# Side-chain substitutions in a minibinder against a phasin helical surface

The target, a phasin family protein from Xanthomonadaceae, presents a long helical surface on which leucine, isoleucine and phenylalanine lie among glutamates and small polar residues. A binder has to cover the nonpolar groups while accommodating neighbours that need water or a hydrogen-bond partner.

Target sequence: MASAFTDSFSDYTRQLAAAATRANRLALENAESMFGVQLKTLEKNITATSGFFGEIVQSSEPGKLAPKGAQLVKDNLERWTTAHQEVFGLGLKATEALSELARQPFAARR

The starting design is a 75-residue minibinder that meets this surface with two helices: SEEMRRRAEEAIRRARALLPGLDREVPERDAAVARSGGGEETEALKILYEVIKSYRVQLAARLAEFEEQARRMFN

Backbone model:
Amino acid sequence: MASAFTDSFSDYTRQLAAAATRANRLALENAESMFGVQLKTLEKNITATSGFFGEIVQSSEPGKLAPKGAQLVKDNLERWTTAHQEVFGLGLKATEALSELARQPFAARR
Amino acid sequence: SEEMRRRAEEAIRRARALLPGLDREVPERDAAVARSGGGEETEALKILYEVIKSYRVQLAARLAEFEEQARRMFN
């Protein structure tokens, strides 16, 4: 096998490995970001819902808490809606980055 | 890649730290619902309890999904 062919093949395989490494890193960073958004949202909703549950249990007049219950439902829904929008935006960014990588599969990152 | 592994492990640790708190609260919420005398208070507590349980299920599912993604990346 000619030396020039062997060198070209080695360069090609190194570029493929670099592209795969970049794609894997991008995928994991995106997954971590999406997970982080979901985790924060769950934490806030759990805290708010558990707190209201405690208020009802300890209240001598739980019927007066109805407006707080309505506000809790609204707040929890708004947090989920915002979280879904953020996750969707992260997904779009990841798709764009992967598409760019596919158009330039052998570009090495520095 | 070492930084990626560290970040993934930290995210997993943060999520796992929430589960014991939820596990402790679920038995307390069961007891509170059982102690309620019925009517509107009991119904409200039942609904809130089911919501809390659903959040626990969602957290466990999101954690399992992320753990699998991380495992595939790090082997």

All structures and binding changes here are computational predictions, not experimental observations. Each mutant is compared with its parent, the best design up to that point.

## 1. A44K and F74L

Predicted affinity decreases with these helix 2 substitutions, and the parent is kept. Neither alanine nor lysine at binder position 44 holds a stable contact. Binder F74 rests against target L28, whereas leucine does not, and contacts with target T49, V57 and P62 disappear elsewhere. Losing the aromatic ring may contribute, but its effect cannot be separated from that of the lysine.

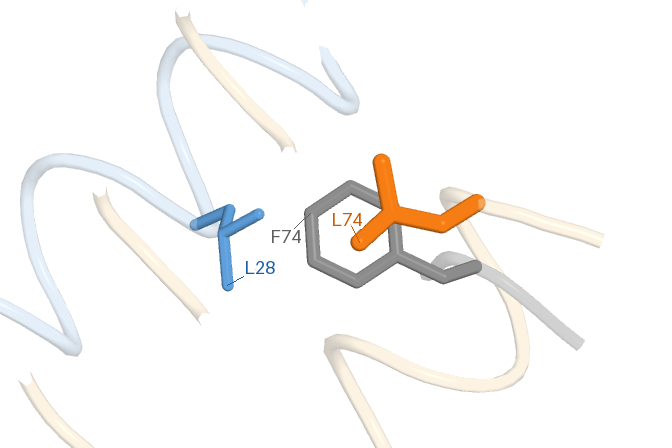
F74L beside target L28, with the old side chain in gray, the new one in orange and the target residue in blue. Dashes in these pictures mark polar contacts in a single prediction; the discussion ignores those that don't recur across predictions.

## 2. A44L

This substitution is predicted to be beneficial, and the mutant becomes the parent. Where alanine makes no lasting contact, leucine extends from helix 2 to target F52 and I56. The gain probably comes from burying nonpolar surface that a methyl group cannot reach.

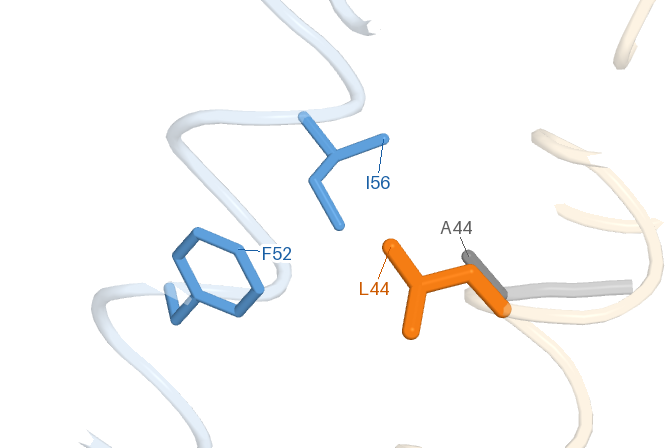
A44L with target F52 and I56.

## 3. R14K

The mutant is less likely to bind, by the model, and is set aside. At this helix 1 position, arginine and lysine both only graze target L39, and both carry a positive charge. The contacts do not explain the difference.

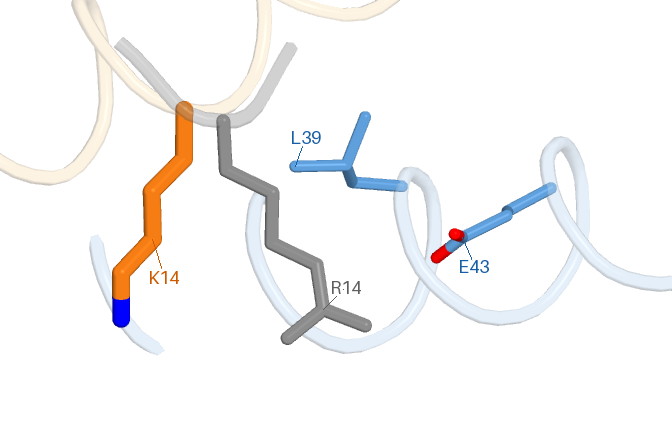
R14K near target L39 and E43.

## 4. L18K and A70S

Predicted affinity is much lower, so the parent stands. In the parent, L18 on helix 1 lies against target E43, and A70 on helix 2 brushes target L28. The mutant cannot be placed reliably on the target, so its contacts are unknown. Both substitutions add polarity, which may disrupt nonpolar packing, and a nearby glutamate does not guarantee that lysine will help.

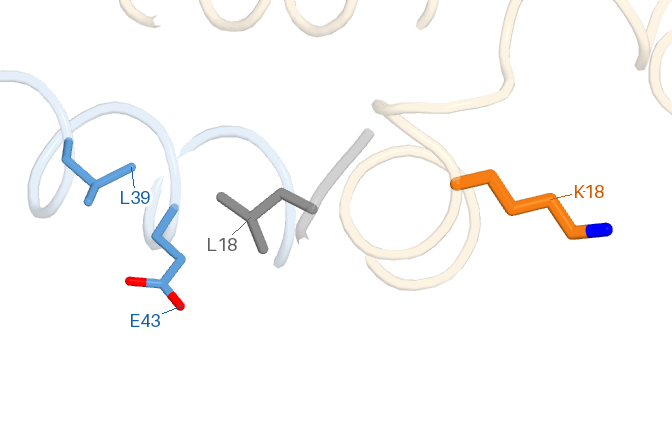
L18K laid onto the parent's pose, with target L39 and E43.

## 5. I52V and M73F

This helix 2 pair is predicted to be deleterious and is not retained. Binder I52 sits against target T49 and S50, while valine, one carbon smaller, keeps only a marginal contact with T49. Phenylalanine at binder position 73 preserves methionine's contacts with target N24 and L28 and adds R25, which binder M4 now also meets. Looser packing at position 52 may outweigh these additions, although neither substitution is isolated.

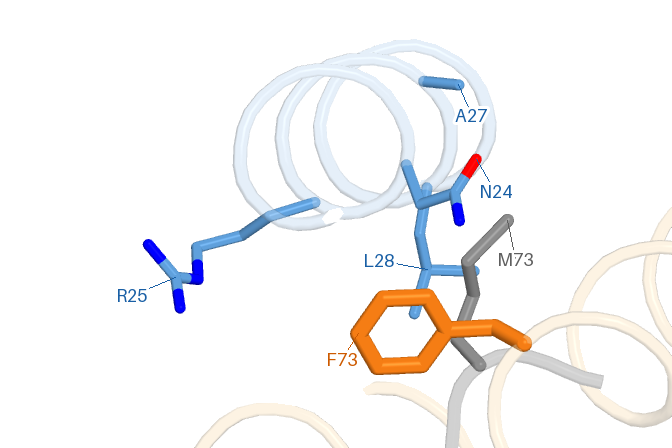
M73F with target N24, R25, A27 and L28.

## 6. L22W and F66G

The mutant is far less likely to bind, by the model, and is discarded. In the parent, L22 on helix 1 contacts target I46, and F66 on helix 2 covers target A31, E32 and F35. No reliable arrangement emerges for the mutant complex. Glycine removes the ring and tends to destabilize helices, while tryptophan needs much more room than leucine; either could be responsible.

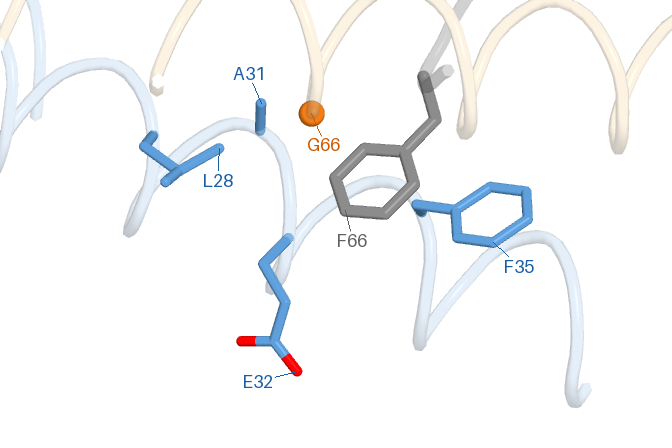
F66G superimposed on the parent's pose, with target L28, A31, E32 and F35.

## 7. A11L and R29L

Predicted affinity increases, and both helix 1 substitutions pass into the new parent. Binder A11 touches target F35, whereas leucine spans E32 as well. Leucine at binder position 29 keeps arginine's contact with target F53 but gives up its hydrogen bond to target S50. Binder E25 now bonds to that serine, and binder E28 joins the packing around target F53, while helix 2 loses contacts with target T49, I56 and V57. Better nonpolar coverage of the two target phenylalanines is a plausible cause, but the credit belongs to the pair.

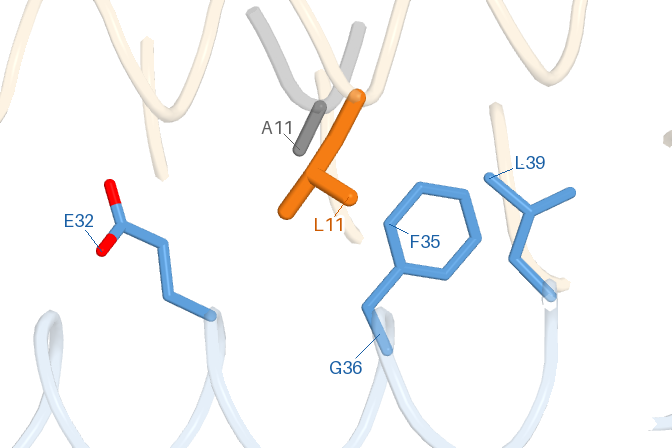
A11L with target E32, F35, G36 and L39.

## 8. L11F and L63V

The combination is predicted to be strongly deleterious, leaving the parent in place. Phenylalanine at binder position 11 meets target E32 and F35, just as leucine does. On helix 2, shortening L63 to valine nearly removes its contact with target F35. Crowding on one side of that ring and a gap on the other could both contribute, though the contacts alone do not account for so large a decrease.

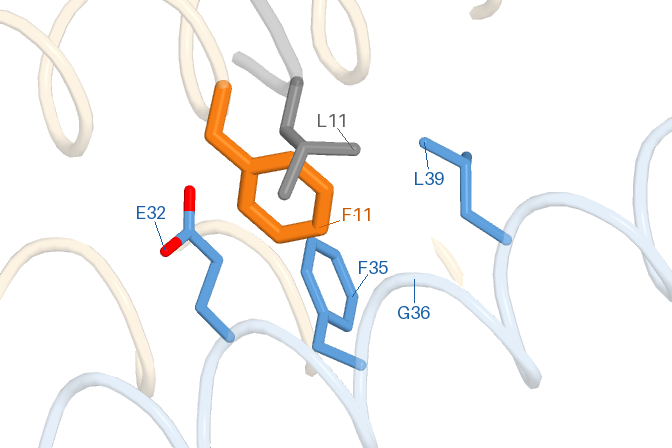
L11F with target E32, F35, G36 and L39.

## 9. L18Y

This substitution is predicted to be neutral and is not adopted. Tyrosine retains leucine's contact with target E43 and extends to I46. Elsewhere, binder E25 and E40 gain contacts with target F53 and G63, respectively. This helix 1 position appears to have room for a larger uncharged side chain, but the added contacts bring no clear advantage.

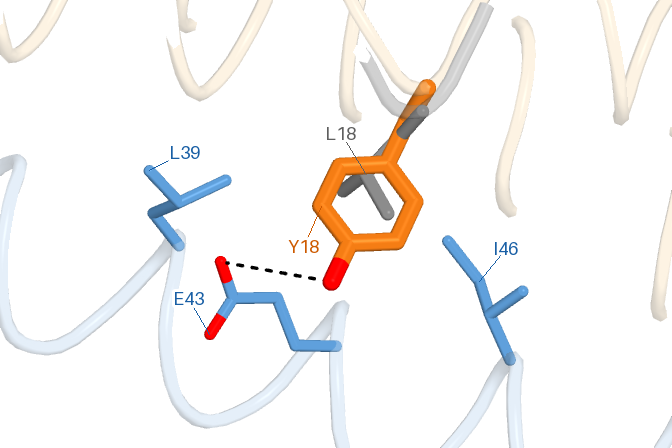
L18Y with target L39, E43 and I46.

## 10. A8I and L59Y

Predicted affinity decreases sharply, and neither substitution is kept. On helix 1, A8 makes a backbone hydrogen bond to target E32, whereas isoleucine presses against target L28 and E32. On helix 2, tyrosine keeps the contact of L59 with target L42 and adds L39. Meanwhile, binder R14 loses its packing with target L39, as does binder E25 with target S50. One or both larger side chains may be displacing their neighbours.

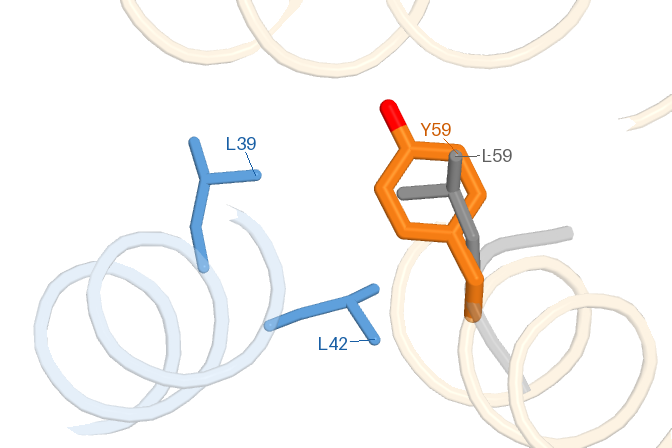
L59Y with target L39 and L42.

## 11. E25V and L44E

This mutant has a much lower predicted affinity than the parent, which is retained. Valine at binder position 25 cannot form glutamate's hydrogen bond to target S50 and contacts F53 instead. Binder L44 nestles among target I56, L65 and A66, but glutamate keeps only A66. Binder E28 and A32 also lose touch with target F53. A charge in the nonpolar patch around position 44 is probably costly, consistent with mutants 1 and 2, although the lost hydrogen bond may matter too.

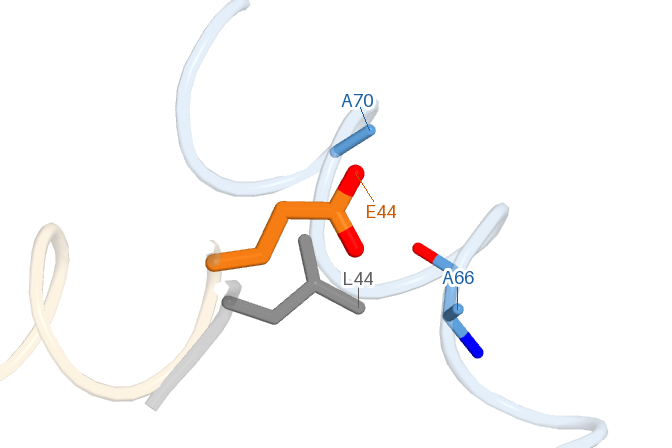
L44E with target A66 and A70, the parent binder laid onto the mutant's pose.

## 12. D23N and Q69K

Predicted affinity is essentially unchanged, so the parent remains. Neither aspartate nor asparagine at position 23 of helix 1 engages the target consistently. On helix 2, Q69 skims target L28 and A31, and lysine skims only A31. Binder Y55 and Q58 gain hydrogen bonds to target T49 and W80, respectively, without a net benefit. The substituted positions may tolerate these changes because they are peripheral.

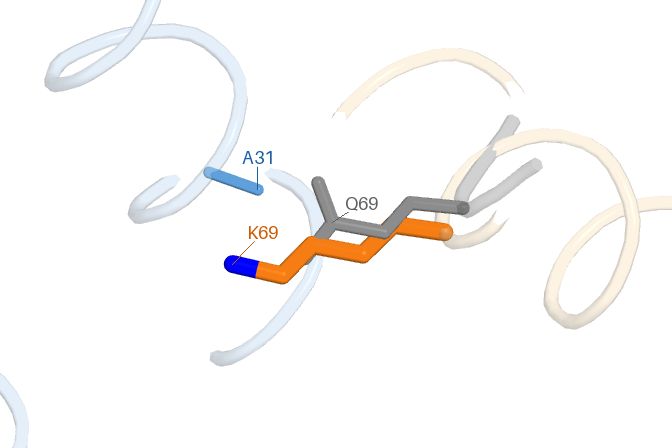
Q69K beside target A31.

## 13. I52M

By the model, this mutant is about as likely to bind as the parent, and isoleucine stays. Binder I52 contacts target T49 in this parent, and methionine reaches both T49 and S50, while binder E25 loses its packing against that serine. Together with mutant 5, this suggests that sufficient nonpolar bulk matters more here than branching.

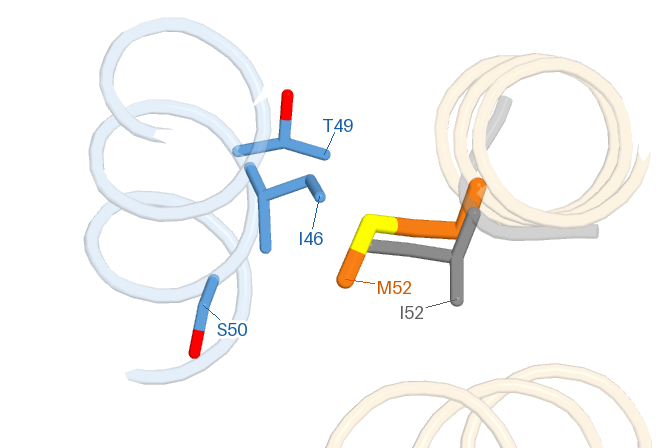
I52M with target I46, T49 and S50.

## 14. L59R

Predicted affinity is lower, and leucine is kept. Both side chains contact target L42, but arginine brings a charge next to that nonpolar residue. Binder R14 also loses its contact with target L39 and its salt bridge to target E43, although other helix 1 residues gain contacts. The cost may come from partly burying the charge or from disturbing R14, which also lets go of target L39 in mutant 10.

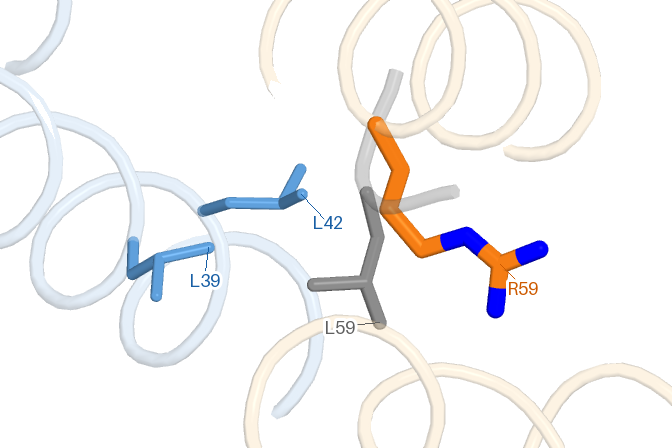
L59R with target L39 and L42.

## 15. Y55H and M73F

Predicted affinity is higher, and this mutant becomes the parent. Binder Y55 lies against target L42, N45 and I46 and hydrogen-bonds to N76. The smaller histidine keeps target N45 and I46 and bonds to T49 instead. Binder M73 contacts only target L28 in this parent, whereas phenylalanine covers N24, R25 and L28.

A compact polar ring may suit the surroundings of the target threonine, and phenylalanine may add useful coverage at the end of the site. M73F also occurs in the unfavorable mutant 5, however, so its broader contacts do not ensure a gain, and neither substitution can be credited alone.

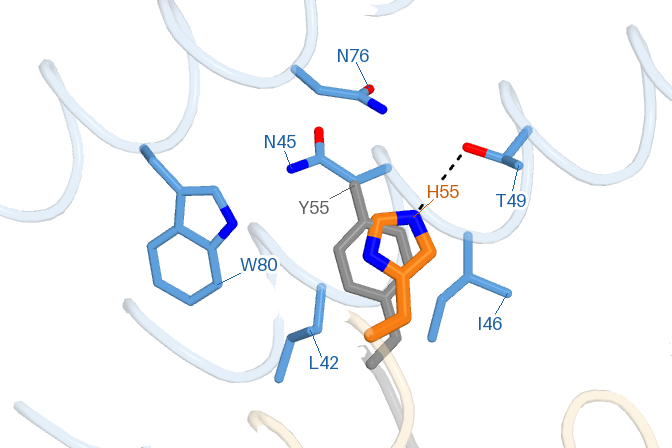
Y55H with target L42, N45, I46, T49, N76 and W80.

## 16. R14V and R62L

The pair is predicted to be neutral and is not carried forward. Valine at binder position 14 preserves the contact with target L39 but loses the salt bridge to E43. Leucine at position 62 of helix 2 meets target F35 and Q38, as arginine does. The arginines may serve largely through their hydrocarbon segments, or the two effects may cancel. Neither reading explains why lysine fares poorly in mutant 3.

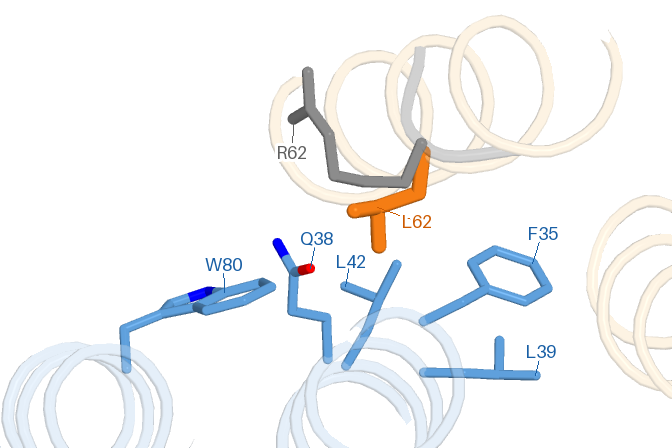
R62L with target F35, Q38, L39, L42 and W80.

## The best design and what the target favors

The best design is mutant 15, which carries A11L, R29L, A44L, Y55H and M73F. Its predicted affinity is much higher than that of the starting design, and its interface is modelled with confidence.

Final sequence: SEEMRRRAEELIRRARALLPGLDREVPELDAAVARSGGGEETELLKILYEVIKSHRVQLAARLAEFEEQARRFFN

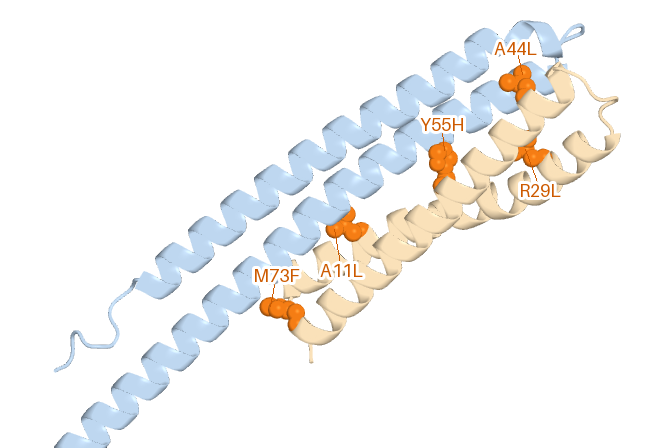
The final complex, with the target in pale blue, the binder in pale orange and the side chains that differ from the start as orange spheres.

The predictions favor a continuous nonpolar face along both binder helices. The clearest single preference is leucine at binder position 44, which joins L45, L48 and L29 in covering the target patch formed by F52, F53, I56, L65 and A66. Binder L11, A15, L63 and F66 surround target F35. Between these patches, binder L18, L22 and L59 cover target I46 and L42, and at the far end binder F73 and F74 place aromatic rings against target L28. Binder position 18 also accepts tyrosine, and position 52 takes isoleucine or methionine.

Polar groups in the favored design have specific partners: binder R7 with target E32, binder E25 with target S50, and binder H55 with target T49. At binder position 14, arginine is preferred to lysine, although its salt bridge to target E43 is dispensable when R14V accompanies R62L.

The predictions disfavor arginine at binder position 59. Paired substitutions, which are less conclusive, also argue against charge at binder positions 18 and 44, smaller side chains at 52, 63, 66 and 74, and extra bulk at 8, 22 and 59 or beyond leucine at 11. Overall, they favor nonpolar side chains large enough to reach the target's hydrophobic patches without crowding the contacts around them.